# Antibody Fv substitutions against an actinomycete phosphopantetheine-containing protein

Target, a phosphopantetheine-containing protein from Actinomycetes (possibly a single domain): MAVYEGAVAQVWADVIGVDVSEVDTVTSFFDVGGNSFLLIKLVDELNSVLGIETDIVALLEYSTIEEFVAHCNSRLDRAESEPA

Starting Fv, numbered sequentially along each chain: VH: QVQLQESGPGLVKPSETLSLTCTVSGGSIGEKFVYWGWIRQPPGKGLEWIGSIDSRGRTYYNPSLKSRVTISVDTSKNQFSLKMNSMTAADTAVYYCAREDEIFLRGRRRPSFLVFLYWGQGTLVTVSS VL: QSALTQPPSVSGAPGQRVAISCTGSSANIRAGRYVHWYQQLPRTAPKLLIYGNSNRPSGVPDRFSGSQSGTSASLVITGLQPEDEADYFCQSLGSSGTTRVFGTGTKVTVL

This is the structural model for those sequences.
């Protein structure tokens, strides 16, 4: 399932407790009030709301919306190209 | 309330460059999470996506046209533009600008979608000597 | 496949049911790859009709419905009205997930 920046931004905004219009796609989750408790909630909400399979390690490595969306989509492209 | 209007020459000579502009009103070209696109339609034929530009200036082009297309934004004029080099008779078409919006469905395990929600009225471009 | 395949035309009498197919490859249409439909009335710009295979935007009558199965999608118009005479285009994504791909278009004629 392709992932778009708007959907990810909405989940981020809900977790942090701000309006989605305030979310910057190139600022790290940890620079906008994120912490380890919110990170766990973010991972859970991304998986449950968007139906993707992500984890804490991915968010630690790709901590901006832009980086995270690019990572998720590159992973989905590789999975779709595997032999049937 | 968002409205888009194409402008530019209706006639282009073969091998020359097409330059079109789309003026946005009732909204901002800097709107987050939208894409600004160009789509064309040869007379009596179907739609072909040319390319799009996002709120951060990243461009996405139809691979078949990429070598001769440039899309850009002028935020001071609330406009985005299409340049297409090396025009031929096959490029005669109605050219539309459009805004692509992300639509979310509320609930769990719900995908989001990118759709061309707002369209200009189109401008005919004829390539003829 | 650079364009999604649609029949060139379909026709029906007022009140009848017509269906329009949209066929691609698994790169275009599958579970997790969605089809949108646009209606283009004569000499007008296209307008979003159905998104995400089967969702109607506000203002689209419930006689329009969409579905997806395998590598194909379908738009169904029930209770066909004279104002439904238009061109209909499906749209999805290309193999990369960033290319937008339209169908070849279907002209609906109301007899």
């Amino acid at each position: 399932m392709a992932v778009y920046e708007g959907a990810v931004a909405q989940v981020w905004a809900d977790v942090i407790g701000v309006d989605v219009s305030e979310v910057d796609t190139v600022t790290s989750f940890f620079d906008v009030g994120g912490n380890s408790f919110l990170l766990i909630k973010l991972v859970d909400e991304l998986n449950s709301v968007l139906g993707i399979e992500t984890d804490i390690v991915a968010l630690l490595e790709y901590s901006t919306i832009e980086e995270f969306v690019a990572h998720c989509n590159s992973r989905l492209d590789r999975a779709e190209s595997e032999p049937a | 309330q968002v409205q888009l209007q194409e402008s530019g020459p209706g006639l282009v000579k073969p091998s020359e460059t097409l330059s079109l502009t789309c003026t946005v009103s009732g909204g901002s070209i800097g709107e987050k999470f939208v894409y600004w696109g160009w789509i064309r339609q040869p007379p009596g034929k179907g739609l072909e996506w040319i390319g799009s530009i996002d709120s951060r200036g990243r461009t996405y082009y139809n691979p078949s046209l990429k070598s001769r297309v440039t899309i850009s934004v002028d935020t001071s004029k609330n406009q985005f533009s299409l340049k297409m080099n090396s025009m031929t008779a096959a490029d005669t078409a109605v050219y539309y600008c459009a805004r692509e919006d992300e639509i979310f469905l509320r609930g769990r395990r719900r995908p989001s979608f990118l759709v061309f929600l707002y369209w200009g009225q189109g401008t005919l471009v004829t390539v003829s000597s | 496949q650079s364009a999604l395949t649609q029949p060139p035309s379909v026709s029906g009498a007022p009140g009848q049911r017509v269906a329009i197919s949209c066929t691609g490859s698994s790169a275009n249409i599958r579970a997790g790859r969605y089809v949108h439909w646009y209606q283009q009335l004569p000499r007008t710009a296209p307008k979003l009709l159905i998104y995400g295979n089967s969702n109607r935007p506000s203002g689209v009558p419930d006689r329009f419905s969409g579905s997806q199965s395998g590598t194909s999608a379908s738009l169904v118009i029930t209770g066909l009205q004279p104002e439904d005479e238009a061109d209909y285009f499906c749209q999805s994504l290309g193999s990369s997930g960033t290319t937008r791909v339209f169908g070849t278009g279907t002209k609906v004629t109301v007899l």

Every structure and effect described here comes from computational prediction rather than measurement.

Round 1. Heavy F33W, R58K and R108K are made together. Heavy Phe33 rests on target Glu5, Gly6, Ala9 and Thr25, while heavy Arg58 forms salt bridges to target Glu5 and Glu66. Heavy Arg108 meets target Glu45, Ser48 and Val49. The variant underperforms in silico and cannot be placed reliably. Tryptophan may be too bulky, or lysine a poor substitute for arginine's branched hydrogen-bonding group.

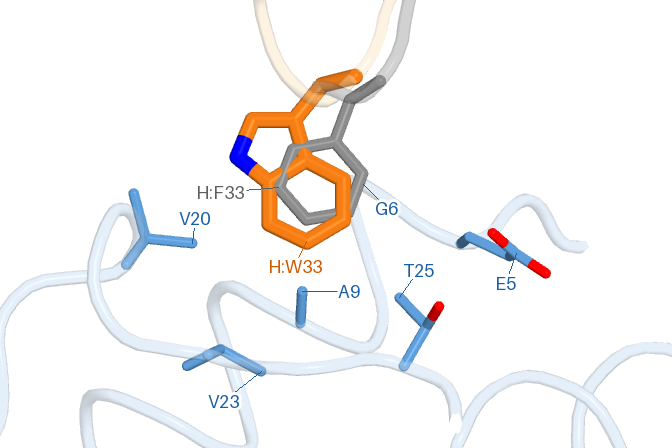
Heavy F33W near target Glu5, Gly6, Ala9 and Thr25, with the old side chain gray, the new one orange and target residues blue. The close-ups each come from a single predicted structure, whose polar contacts are dashed; the discussion ignores those that don't recur across predictions.

Round 2. Heavy R58Y, E102M and S112K replace the arginine paired with target Glu5 and Glu66, a glutamate hydrogen-bonded to the backbone of target Gly6 and Ala7, and a serine grazing target Tyr4 and Ala7. Binding is predicted to be greatly impaired, and the pose is uncertain. Tyrosine lacks the positive charge and methionine cannot accept comparable hydrogen bonds, so either loss could contribute.

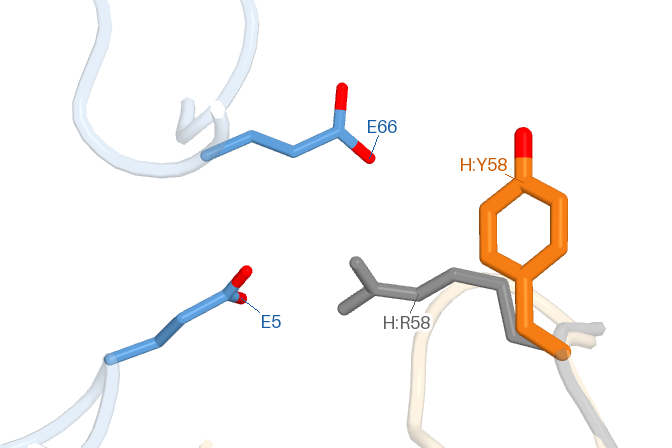
Heavy R58Y, overlaid on the earlier pose, with target Glu5 and Glu66.

Round 3. Light R33N replaces an arginine salt-bridged to target Glu80. Predicted binding is essentially unchanged, and the starting Fv remains the working design. The asparagine finds no lasting partner, suggesting that this ion pair near the target's C-terminus is worth little.

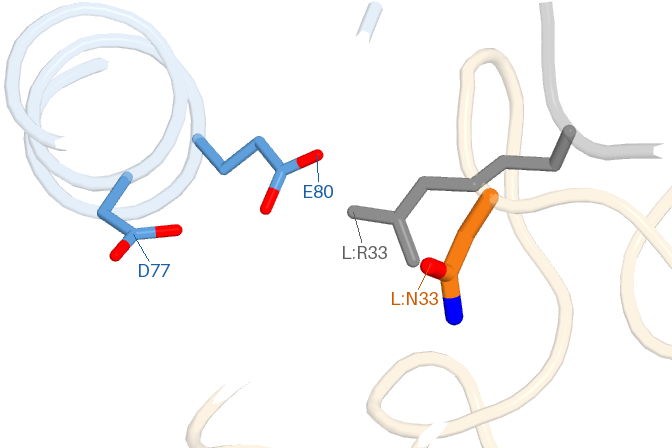
Light R33N with target Asp77 and Glu80.

Round 4. Light G97V adds a side chain in CDR-L3, where glycine has no consistent target contact. The variant outperforms the start in silico and becomes the working design. Valine lies against target Ala2 and Asn73, and both its backbone and light Ser96 hydrogen-bond to target Asp77. It probably fills unused space while steadying the loop.

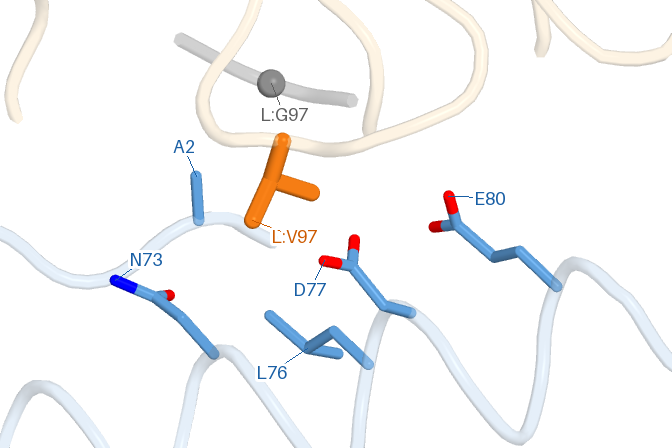
Light G97V among target Ala2, Asn73, Leu76 and Asp77.

Round 5. Light I29A shortens a CDR-L1 residue that stays clear of the target. The effect is computed to be neutral, and the substitution is set aside. Alanine also makes no contact, although light Tyr34 settles onto target Met1. The larger side chain appears dispensable.

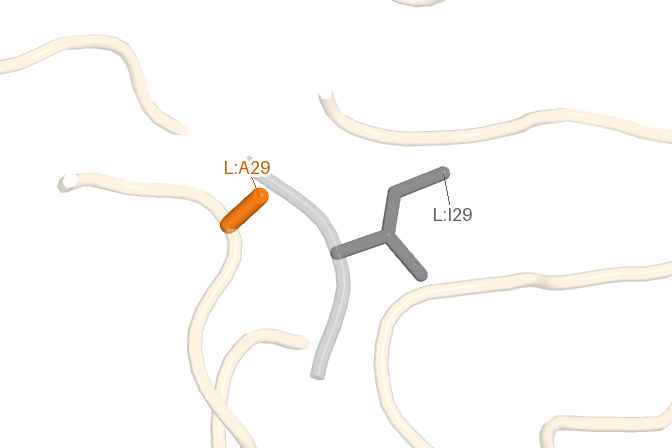
Light I29A, with no target residue near enough to draw.

Round 6. Heavy F33M and R108K accompany light Y34K. Heavy Phe33 covers its four target residues, heavy Arg108 now only skims target Ser48 and Val49, and light Tyr34 brushes target Met1. The variant is predicted to bind much more weakly and is dropped. Methionine retains only target Ala9, and heavy Lys32 loses hydrogen bonds to the backbone of target Ser21 and Val23. Removing the flat ring may loosen CDR-H1, though the two new lysines could share the cost.

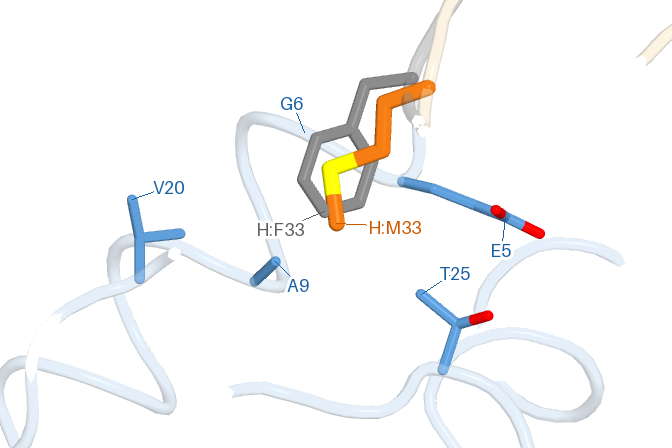
Heavy F33M near target Glu5, Gly6, Ala9 and Thr25.

Round 7. Heavy F33L and R56S are combined with light R30H. Besides the phenylalanine's packing, these concern heavy Arg56, which pairs with target Glu5 and Glu66 and hydrogen-bonds to target Thr25, and light Arg30, which pairs with target Glu80. The set is computed to be strongly unfavorable, with no dependable binding geometry. Losing a ring and a positive charge around the same target glutamate is a plausible cause.

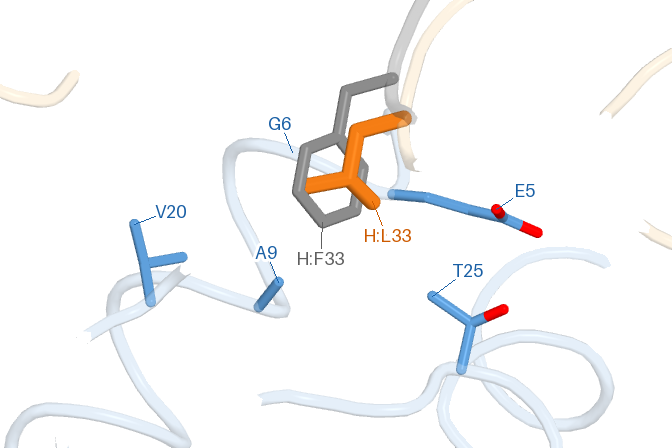
Heavy F33L with target Glu5, Gly6, Ala9, Val20 and Thr25.

Round 8. Heavy L114G joins light R33Q and Y34S. The original residues respectively lean on target Tyr4, pair with target Glu80 and lightly touch target Met1. In silico the variant underperforms badly, leaving its placement unresolved. Because light Arg33 was replaceable in round 3, suspicion falls mainly on the lost leucine and tyrosine bulk beside the target's N-terminus.

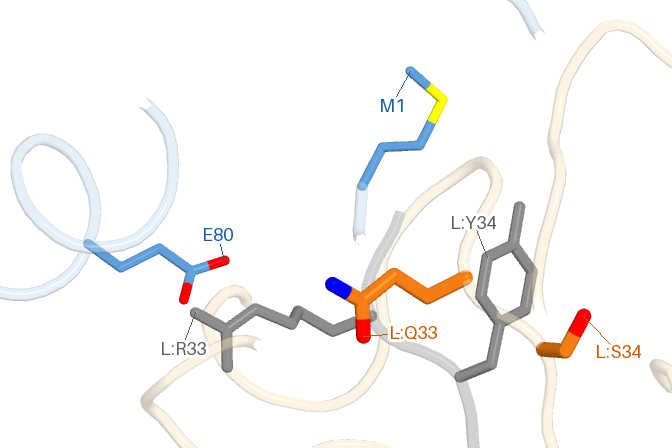
Light R33Q and Y34S with target Met1 and Glu80.

Round 9. Heavy R56P, R106K and R109S exchange three arginines. The first engages target Glu5, Glu66 and Thr25, and the second grazes target Gln10 and Asp14. The third contacts target Gly51 and makes main-chain hydrogen bonds with target Ser48 and Val49. Far weaker binding is predicted, and no trustworthy complex emerges. As in round 7, the charge at heavy 56 is gone, and proline may also distort CDR-H2, but no single cause is isolated.

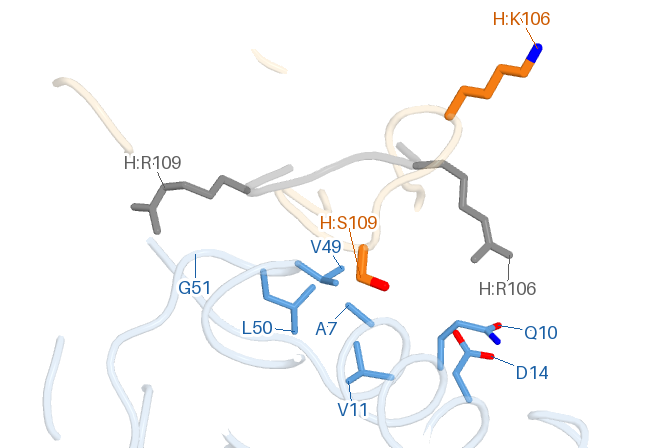
Heavy R109S and R106K, overlaid on the earlier pose, near target Gln10, Asp14, Val49 and Gly51.

Round 10. Heavy L114F, light Y34D and light V97I alter the leucine on target Tyr4, the tyrosine near target Met1 and the valine touching target Ala2, Asn73 and Asp77. Together they are predicted to impair binding severely, so the working design stands. Phenylalanine and isoleucine preserve the packing partners, but aspartate makes no steady contact. The hydrogen bond from light 97 to target Asp77 disappears, as do the main-chain bonds of heavy Arg109. Extra bulk may displace the loops, and aspartate may suit this acidic target poorly.

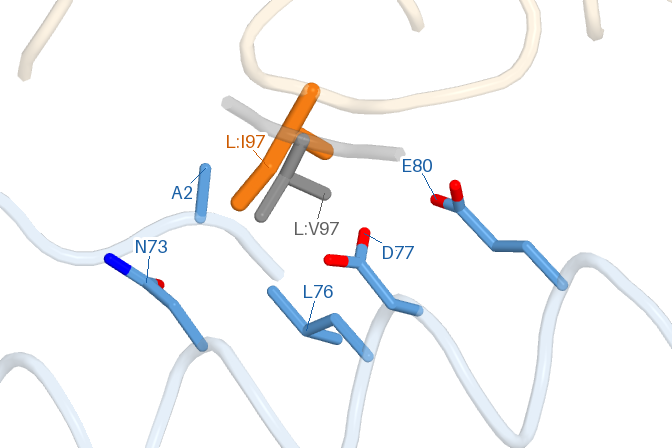
Light V97I among target Ala2, Asn73, Leu76 and Asp77.

Round 11. Heavy F104Y and L114S come with light S96I. Heavy Phe104 sits on target Ala7 and Gln10, heavy Leu114 on target Tyr4, and light Ser96 hydrogen-bonds to target Asp77. The combination is computed to be unfavorable and is not kept. All three positions retain their neighbors, but isoleucine cannot supply serine's hydrogen bond, and heavy Arg109 and Pro111 lose packing on target Gly51 and Met1. Serine probably also covers target Tyr4 less well than leucine.

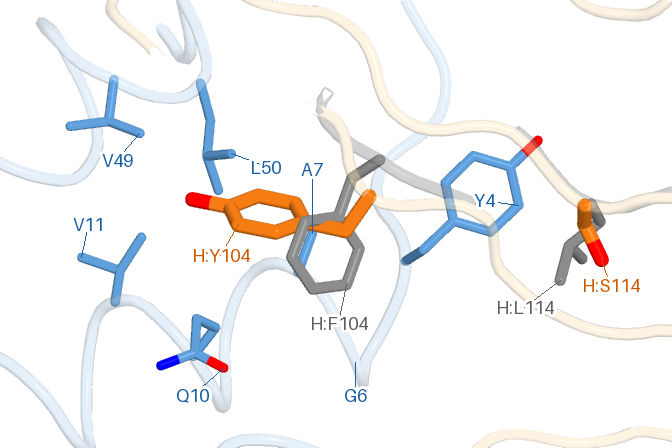
Heavy F104Y and L114S with target Tyr4, Ala7, Gln10 and Val49.

Round 12. Heavy R110S is paired with light I29A and L93I. Heavy Arg110 binds target Val49 backbone to backbone, light Ile29 makes no contact, and light Leu93 skims target Ala2 and Tyr4. Predicted to bind more tightly, this variant becomes the working design. Serine keeps the main-chain bond, which needs no long side chain, and light Ile93 just reaches target Leu76. Several contacts lapse, including light Ser96's bond to target Asp77, so the contacts do not explain the gain.

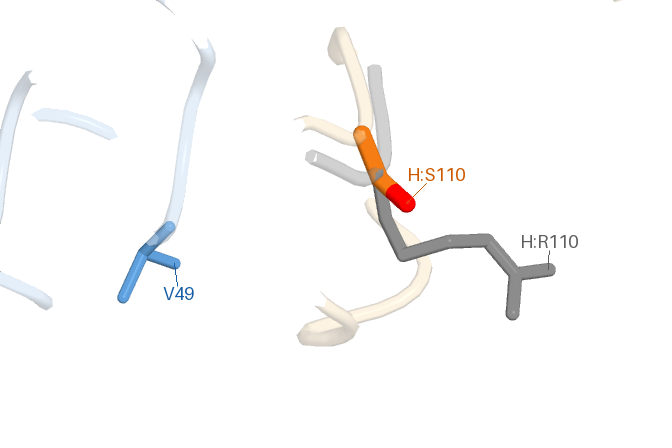
Heavy R110S beside target Val49.

Round 13. Light R30F, A31L and I93P replace residues that respectively brush target Ala84, rest on target Glu80, and graze target Ala2, Tyr4 and Leu76. The set is predicted to improve binding and is carried forward. The new side chains scarcely meet the target. However, light Gly32 gains a main-chain hydrogen bond with target Ala2 and light Tyr34 packs against target Met1, while heavy Arg109 trades its main-chain bonds for packing on target Ser48. The benefit may come indirectly, from reshaped light-chain loops.

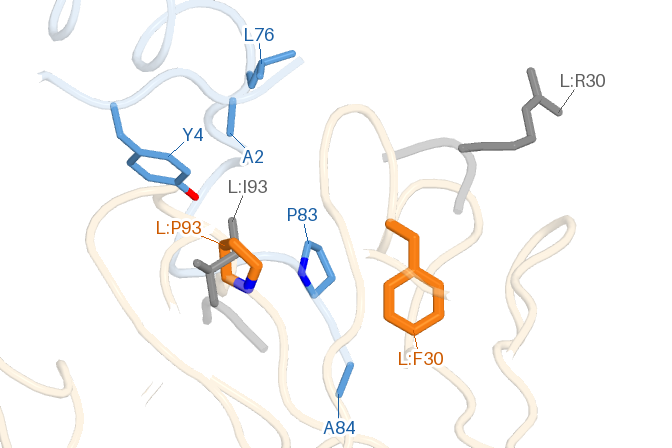
Light I93P and R30F with target Ala2, Tyr4, Leu76 and Ala84.

Round 14. Heavy D54N neutralizes a CDR-H2 aspartate that has no regular target partner. Computed binding stays about level, and the working design is retained. Asparagine likewise makes no contact. Heavy Phe33 gains target Val20, and heavy Phe104 shifts from target Gln10, Val49 and Leu50 toward Gly6, apparently at little net cost.

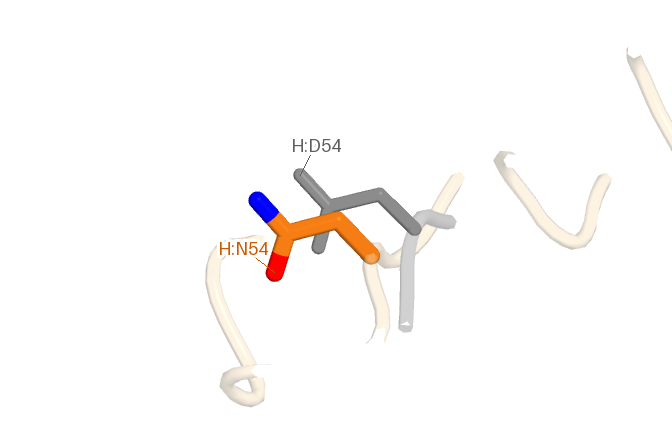
Heavy D54N, with no target residue close enough to show.

Round 15. Heavy P111Y replaces a CDR-H3 proline in faint contact with target Ala2 and Leu50. The variant performs comparably in silico and is not adopted. Tyrosine finds no stable contact, and some neighboring packing on target Ser48 and Val49 is lost, so the ring seems to add nothing useful.

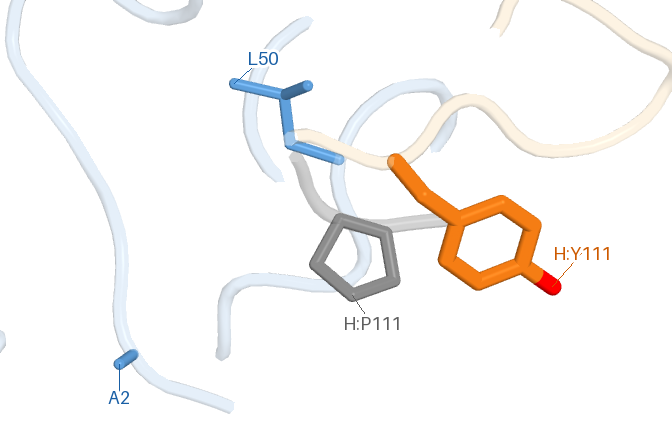
Heavy P111Y with target Ala2 and Leu50.

The best design is that of round 13, which far outperforms the start in silico and has a confidently modelled interface. It carries heavy R110S and light I29A, R30F, A31L, L93P and G97V.

Its sequence: VH: QVQLQESGPGLVKPSETLSLTCTVSGGSIGEKFVYWGWIRQPPGKGLEWIGSIDSRGRTYYNPSLKSRVTISVDTSKNQFSLKMNSMTAADTAVYYCAREDEIFLRGRRSPSFLVFLYWGQGTLVTVSS VL: QSALTQPPSVSGAPGQRVAISCTGSSANAFLGRYVHWYQQLPRTAPKLLIYGNSNRPSGVPDRFSGSQSGTSASLVITGLQPEDEADYFCQSPGSSVTTRVFGTGTKVTVL

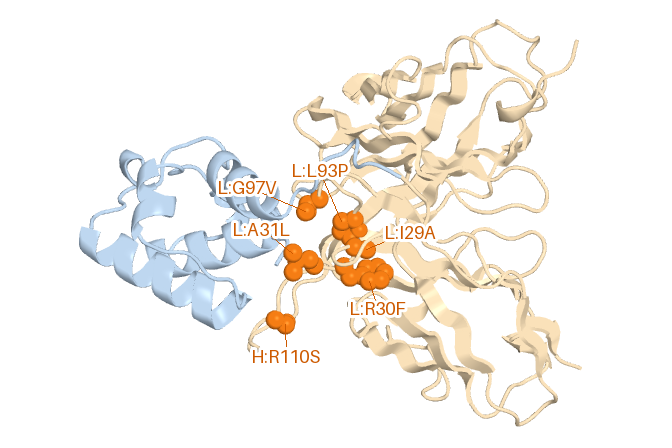
The final complex, with the target pale blue, the binder pale orange and side chains differing from the start as orange spheres.

The predictions favor arginines at heavy 56 and 58 facing target Glu5 and Glu66, and a carboxylate at heavy 102 for the backbone of target Gly6 and Ala7. They favor phenylalanine at heavy 33 over target Gly6 and Ala9, phenylalanine at heavy 104 between target Ala7 and Val49, leucine at heavy 114 on target Tyr4, and tyrosine at light 34 on target Met1. Heavy Arg106 pairs with target Asp14, and heavy Arg109 reaches the backbone of target Asn47 and Ser48. Every variant changing these residues fares worse in silico, though always with several substitutions at once, so the individual preferences are inferred.

The only isolated predicted gain is valine at light 97, a compact hydrophobic group against target Ala2, Asn73 and Leu76. Main-chain bonds from heavy 110 and light 32 need no large side chain, and ion pairs with target Glu80 appear optional. On these predictions, a design should avoid removing positive charge from the Glu5 and Glu66 patch or resizing the side chains that cover the target's N-terminal segment and first helix.